# Shaping a nanobody interface on DNA primase

A phenylalanine set in a loop, directly after a proline, was the most distinctive residue of this site on DNA primase, the enzyme that makes RNA primers for DNA replication. The neighbouring strands carried more aromatic side chains. The binder was a nanobody, and each mutant was compared with the incumbent, the best design up to that point. All structures and mutational effects came from computational assessment of the interface, and none was measured in an experiment.

Target sequence: MGVDELTQHLLSRGFDADKYHCWLSPEGWLTVPLYDFSGMLRGYQTYNPSAPKGHGKCPFEAKYFTYSTTQCVWGLETLNGDEKVVLIAESVFKAVALHNAGYPALAMLGSSPGKALLKQLKLLPFKLVAVGNNDPAGEKFARKLNGFVSPVDVDEMSTENLKNFLAMKLNF

Starting nanobody: QLQLVESGGGLVQAGGSMRLSCAASGSFDGYVDGWHRQAPGKQRELVAAILDDKTYYDDSVKGRFTISRDNTKNTVYLQMNSLKVEDTAVYYCARLVIDPGGHIYWGQGTQVTVSS

A model of the two together, with the target as the first chain:
Amino acid sequence: MGVDELTQHLLSRGFDADKYHCWLSPEGWLTVPLYDFSGMLRGYQTYNPSAPKGHGKCPFEAKYFTYSTTQCVWGLETLNGDEKVVLIAESVFKAVALHNAGYPALAMLGSSPGKALLKQLKLLPFKLVAVGNNDPAGEKFARKLNGFVSPVDVDEMSTENLKNFLAMKLNF
Amino acid sequence: QLQLVESGGGLVQAGGSMRLSCAASGSFDGYVDGWHRQAPGKQRELVAAILDDKTYYDDSVKGRFTISRDNTKNTVYLQMNSLKVEDTAVYYCARLVIDPGGHIYWGQGTQVTVSS
Repeated sequence: MGVDELTQHLLSRGFDADKYHCWLSPEGWLTVPLYDFSGMLRGYQTYNPSAPKGHGKCPFEAKYFTYSTTQCVWGLETLNGDEKVVLIAESVFKAVALHNAGYPALAMLGSSPGKALLKQLKLLPFKLVAVGNNDPAGEKFARKLNGFVSPVDVDEMSTENLKNFLAMKLNF
Repeated sequence: QLQLVESGGGLVQAGGSMRLSCAASGSFDGYVDGWHRQAPGKQRELVAAILDDKTYYDDSVKGRFTISRDNTKNTVYLQMNSLKVEDTAVYYCARLVIDPGGHIYWGQGTQVTVSS
């Protein structure tokens, strides 16, 4: 997949590469940086839409692969610094769907946050609210971060429907 | 410019051992080294990979093959033990550079032939 085809694929998933600090490889991979809370670059997540299905453990075969020296969330660099409420979703594309709906958002990269990451997240100067998938893993994620689940994956909702859902949930 | 050069292939009896080497002529932070193989008439398949201290092995070679890396020599190795005829293939080393852009570099390949 060439860079132009990758760009169109990412747009079809709601990801506008011009809006984010990211890299598009000639081999058809998206790479996003992972910063820690001090702003230091700690790693990357790669996305290869041409990879075999499944979450391989090896970077050569995986559709998504996360490499980092410490557990990070994606998207700290997207915040303005004056947010009162920030959402957190289970993946980059889900966080981007929340951005497109007008909500600041971060992404967990994989399963639940470890103890150290959870403590750091709870020290942030804003209310952090999880938006989990409607499945057992998403429900567990939501409970850990005082959040809720969405009826369908947020990146599969129209932007208008997602806005209405979030306005309803965040006003309770 | 990153170049990868394999060596160590050849003919070996079944049950025997062989070590492949892959010397890299560049340096990067954050990369994955791997060995792939392609048997006649088959697609290239991943055999083993290494990132820092984490390793991956295909199920068909687990317990028999060991991947390792010497960062001071910028060289990755594949130790192949208990070789079987079905291990006969051209073996390629590969390096996936994770830094901005994400690129896979391939070596020229080295033939490994396991005779019964």

Residues were numbered sequentially along each chain, without an antibody numbering scheme, which made the target's loop phenylalanine F60.

## Polar residues in the binding loops

D33L, in the nanobody's CDR1, was predicted to impair binding. It exchanged a carboxylate for a hydrophobic side chain of similar size. Neither the starting design nor the mutant could be placed reliably on the target, so no contact explained the result, and D33 stayed.

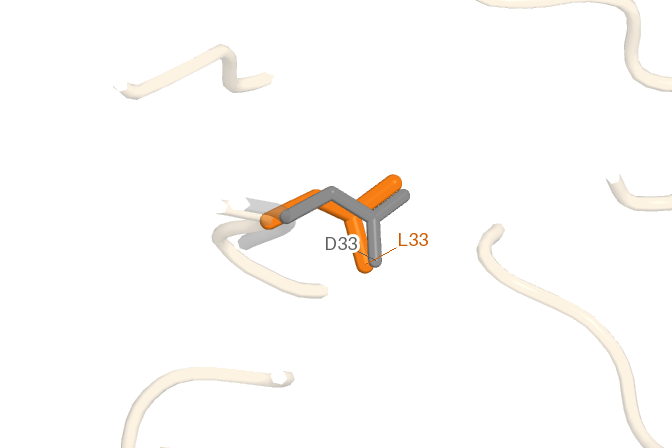
D33L, with the old binder laid onto the new pose, the old side chain gray and the new one orange; target residues, blue in close-ups, were too distant to draw. These views use one predicted model apiece and draw its polar contacts as dashes; the text follows the consensus of the predictions, so the two can differ.

H103E, in CDR3, came out behind the starting design in the prediction. Glutamate put a negative charge in place of a mostly neutral ring, but the binding geometry remained unresolved, and with it the cause. The mutation was dropped.

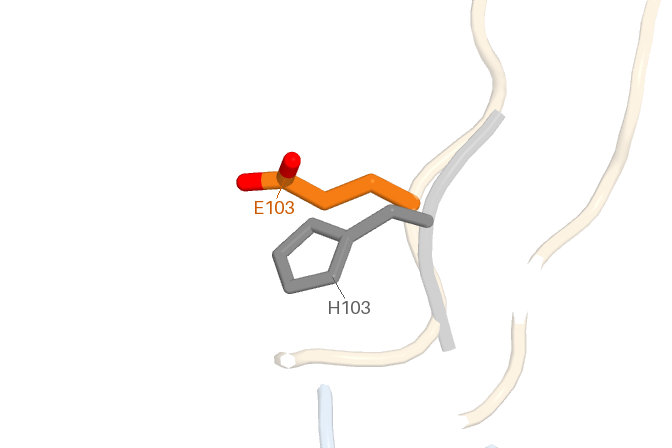
H103E, with the old binder laid onto the new pose and no target residue near enough to draw.

D52F, in CDR2, was expected to hurt. An added aromatic ring can pay off when it has a surface to lie against, but this mutant still had no dependable placement from which to judge that. The starting design remained the incumbent.

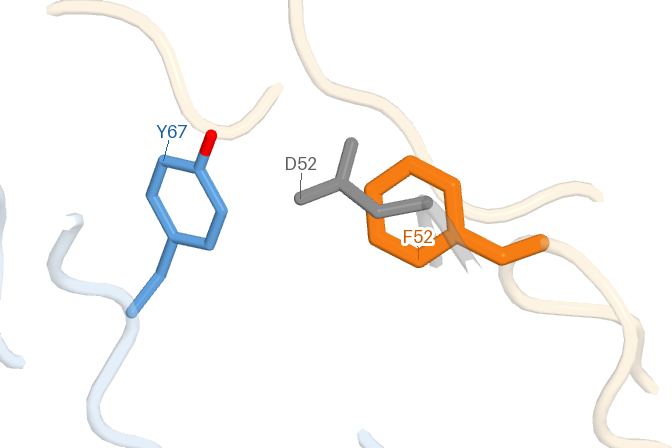
D52F, shown with target Y67.

## CDR3 and the aromatic surface

L96M, in CDR3, was predicted to improve binding. The nanobody now took up a defined position, with its M96 resting against P59 and F60 of the target loop. Methionine is hydrophobic like leucine but unbranched and more flexible, which may have let it fit around the two rings. The mutant became the incumbent.

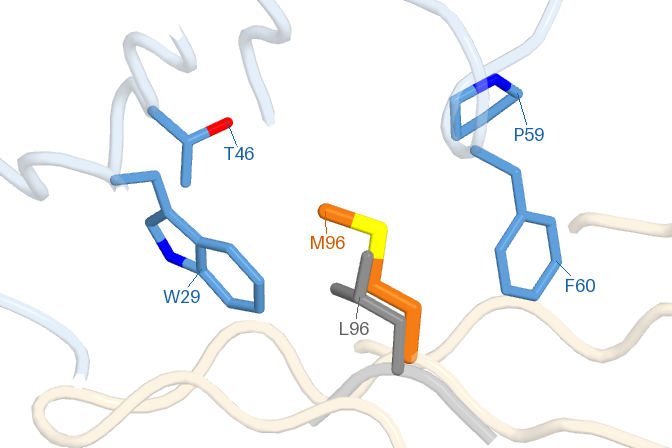
L96M, shown with target W29, T46, P59 and F60.

G102P, added to L96M farther along CDR3, was predicted to be severely damaging. The backbone of G102 had formed a hydrogen bond with target S25, whereas the mutant had no reliable binding mode. Proline lacks an amide hydrogen and cannot adopt many conformations open to glycine, so it may have distorted the loop. G102 was retained.

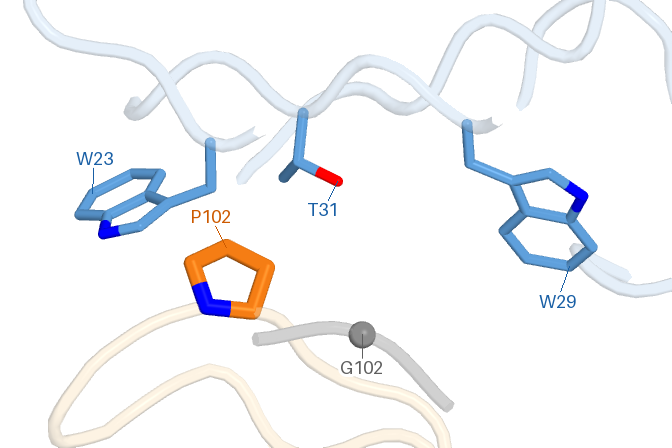
G102P, shown with target W23, W29 and T31.

G101P, at the adjacent CDR3 position, came out far ahead in the prediction. G101 had only grazed target S25 and P26, but P101 nestled against target W23, P33, L41 and Y44. The nanobody shifted, bringing its M96 onto target Y44 and F65 and its I98 onto target L41. In exchange, binder P100 left target W23 and Y44, and binder G102 lost its hydrogen bond to target S25.

The proline ring probably supplied a compact nonpolar surface while stiffening the loop in a suitable shape. The same substitution thus had opposite predicted effects at neighbouring positions. L96M/G101P became the incumbent.

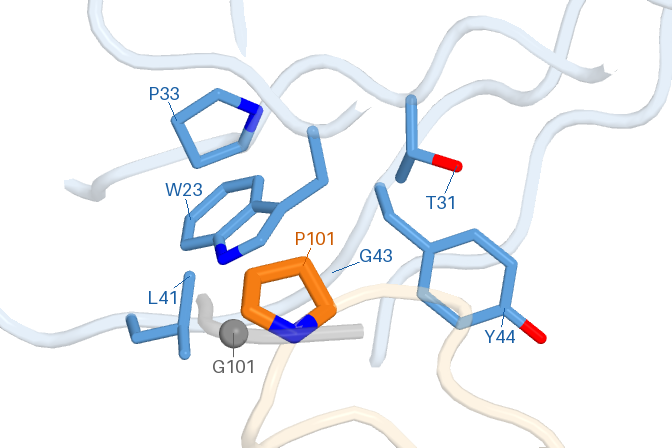
G101P, with the old binder laid onto the new pose, among target W23, T31, P33, L41, G43 and Y44.

I98F, in CDR3, made the nanobody much less likely to bind, by the model. I98 had lain along target L41, R42, G43 and Y44 and also reached Y67, whereas F98 kept only Y44. Binder D99 lost target L41, and a new contact between binder Y31 and target Y67 did not compensate. Both side chains were hydrophobic, so the flat, larger ring was probably a poorer match in shape. I98 stayed.

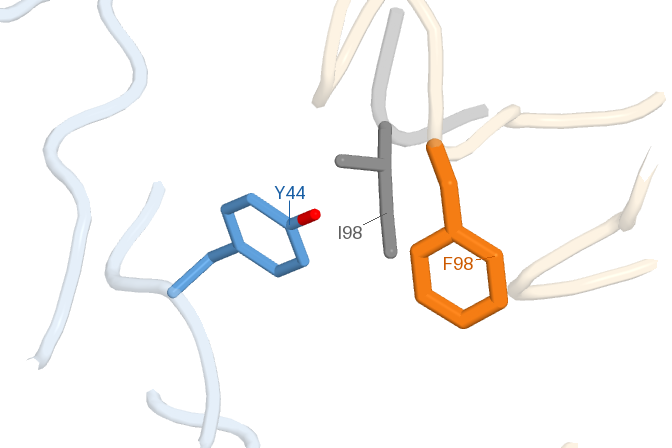
I98F beside target Y44, with the old binder laid onto the new pose.

## The CDR1 and CDR2 side

V32A, in CDR1, was expected to hurt badly. Valine had touched target P59, F60 and F65, while alanine reached only F60. The nanobody moved: its M96 gained target P59 but lost Y44 and F65, and its I98 lost target L41. These losses undid contacts that had arrived with G101P, suggesting that valine's bulk helped to position CDR3 as well. The incumbent was unchanged.

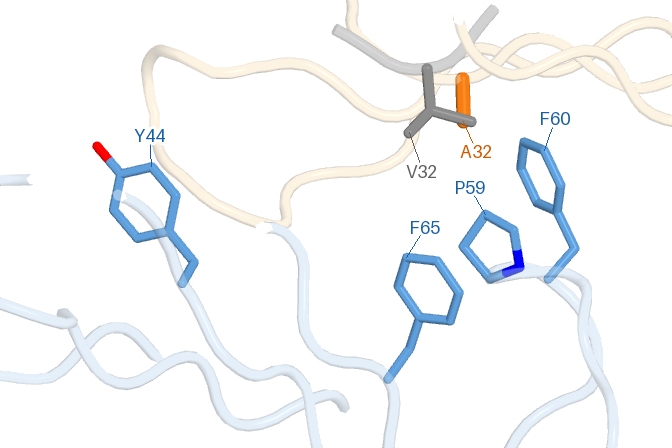
V32A, shown with target Y44, P59, F60 and F65.

G30I, also in CDR1, fell far behind the incumbent in the prediction. Glycine had merely brushed target Y67, and isoleucine made fuller contact with it, so the contacts did not account for the outcome. One possibility was that the loop needed a backbone conformation unfavourable to a β-branched residue. The mutation was not kept.

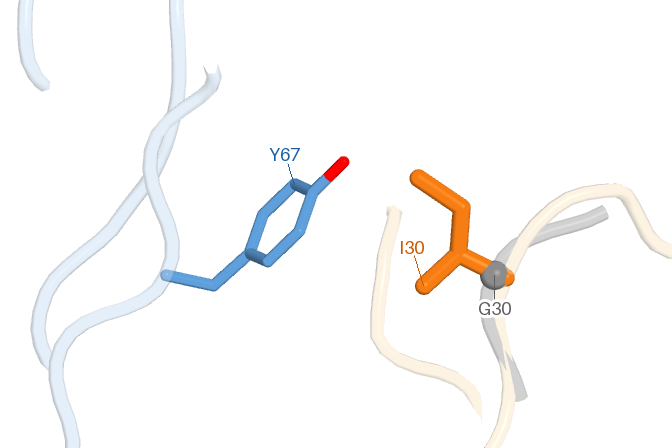
G30I beside target Y67, with the old binder laid onto the new pose.

Y56M, in CDR2, was predicted to impair binding greatly. The tyrosine had lain against C58 and P59 of the target loop, and without it the nanobody could no longer be placed with confidence. Aromatic rings often stack well on proline, and a flexible methionine probably could not replace that broad face. Y56 was retained.

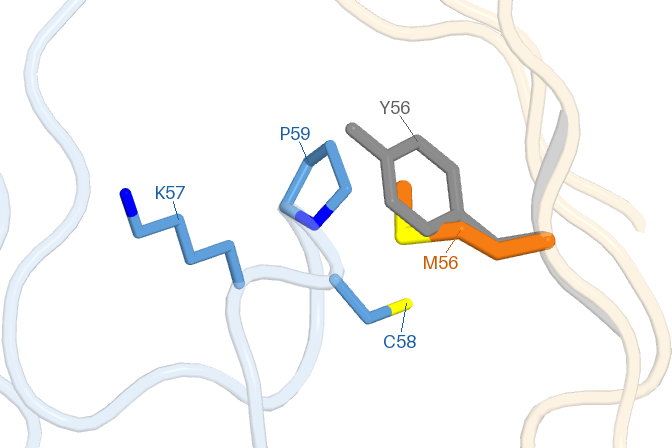
Y56M, with the mutant laid onto the earlier design's pose, near target K57, C58 and P59.

## The tip and base of CDR3

P101V, at the tip of CDR3, was predicted to be highly damaging. Proline's contacts with target W23, P33, L41 and Y44 gave way to an uncertain binding mode. Valine is nonpolar and close to proline in size, so hydrophobicity alone seemed insufficient. Since glycine had also fared much worse here, the ring's shape or its restraint on the backbone was the likelier advantage. P101 stayed.

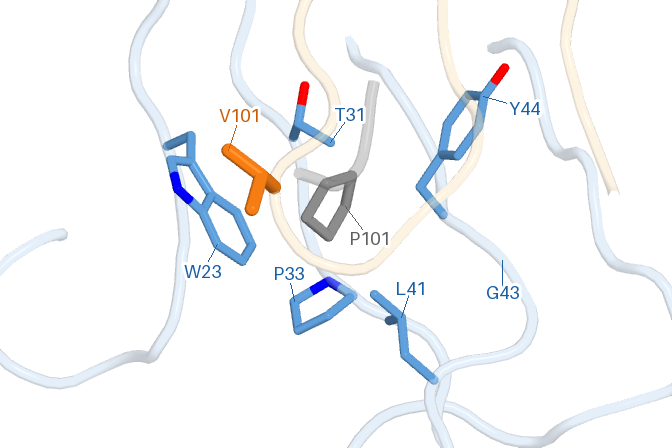
P101V, with the mutant laid onto the earlier design's pose, among target W23, T31, P33, L41, G43 and Y44.

With A94L, at the base of CDR3, the nanobody was far less likely to bind, by the model. Leucine touched target F60 just as alanine had, but binder I98 came away from target R42, G43 and Y44. The extra bulk may have acted as a wedge, disturbing the fit farther along the loop. The mutant was set aside.

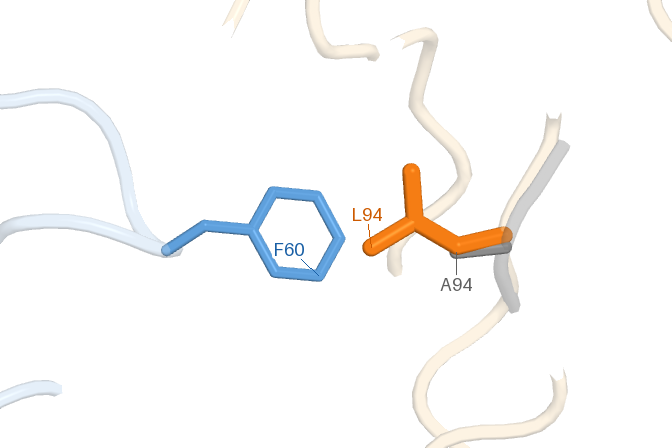
A94L, shown with target F60.

A94F, at the same position, came out far behind in the prediction. F94 still met target F60, binder W106 joined it there, and binder M96 gained target P59. However, binder V32 lost target P59 and F60, and binder A49 lost F60 too. Together, the leucine and phenylalanine mutants suggested that a large side chain here could be accommodated only at the expense of other contacts. A94 remained.

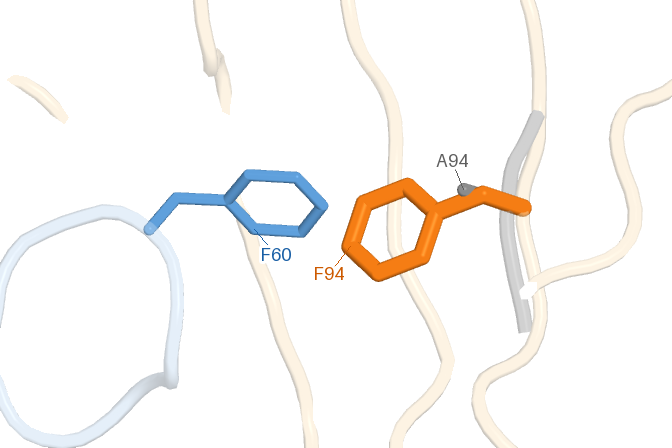
A94F, shown with target F60.

## Around target Y67

G30Y, in CDR1, was predicted to impair binding sharply. Unlike glycine, which had lightly touched target Y67, tyrosine found no consistent partner. Binder V32 lost target F65, and binder M96 lost target Y44 and F65 while gaining P59. Binder H103 also picked up target P26. With both isoleucine and tyrosine disfavoured, the position appeared to need glycine's small size or backbone freedom, and G30 was kept.

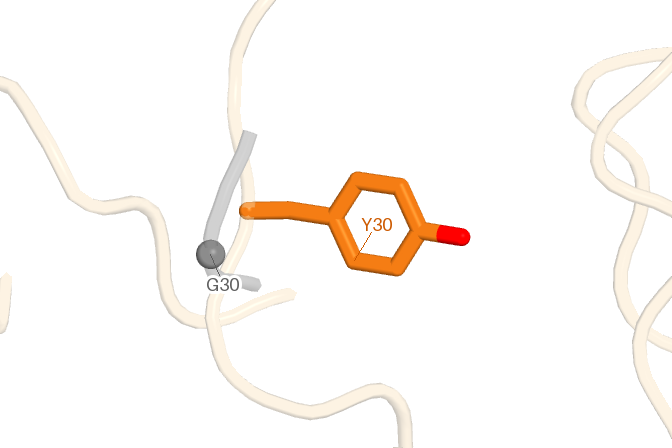
G30Y, with the old binder laid onto the new pose and no target residue within drawing range.

I98Q, in CDR3, was expected to hurt severely. Isoleucine had spanned target L41 through Y44 and Y67, whereas the glutamine mutant had no trustworthy placement. Burying a polar amide is costly unless it finds hydrogen-bond partners. Read alongside I98F, this result suggested a need for both nonpolar character and a compact shape. The incumbent stood.

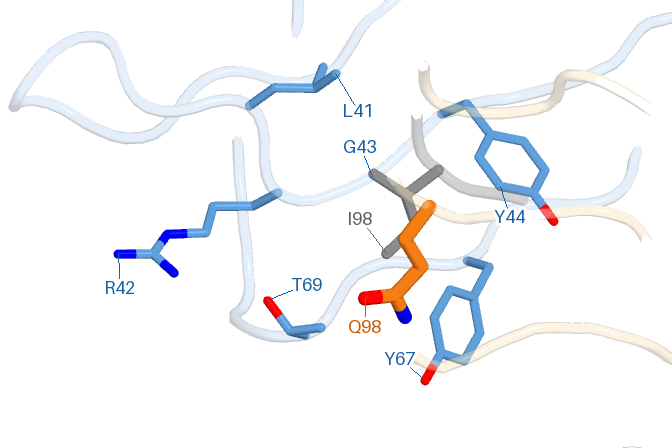
I98Q, with the mutant laid onto the earlier design's pose, near target L41, R42, G43, Y44, Y67 and T69.

## The whole interface

The best design overall was L96M/G101P. It came out far ahead of the starting nanobody in the prediction, and its interface was modelled with moderate confidence.

Final nanobody: QLQLVESGGGLVQAGGSMRLSCAASGSFDGYVDGWHRQAPGKQRELVAAILDDKTYYDDSVKGRFTISRDNTKNTVYLQMNSLKVEDTAVYYCARMVIDPPGHIYWGQGTQVTVSS

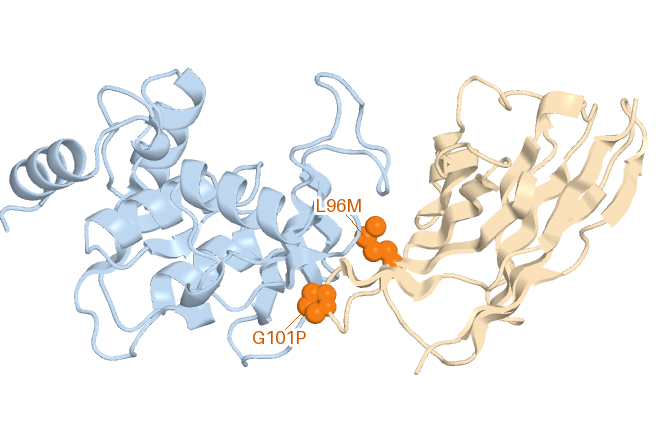
The final complex, with the target pale blue, the nanobody pale orange and the side chains changed by L96M/G101P as orange spheres.

The predictions favoured a closely fitted, largely nonpolar surface covering two adjoining parts of the target. In the target loop, F60 was surrounded by binder V32, A49, A94, M96 and I104, together with framework residues H36 and L46. Here the preferred binder side chains were valine at 32, a small alanine at 94 and an aromatic tyrosine at 56, against target C58 and P59.

On the target strands and adjacent L41, the predictions favoured a compact, branched hydrophobe at binder position 98 and proline at 101, both touching target Y44. Binder L51, which was not varied, covered target F65 and Y67. A flexible methionine at binder position 96 linked the two parts by reaching target W29, Y44, F60 and F65.

The changes to avoid, by the same predictions, were bulk at binder positions 30 and 94, a shorter side chain at 32, loss of the ring at 56 or 101, a large aromatic or polar residue at 98, and proline at 102. Added hydrophobic surface was not enough on its own, and the favoured side chains were those that appeared to fit while letting the rest of the nanobody sit against both loop and strands.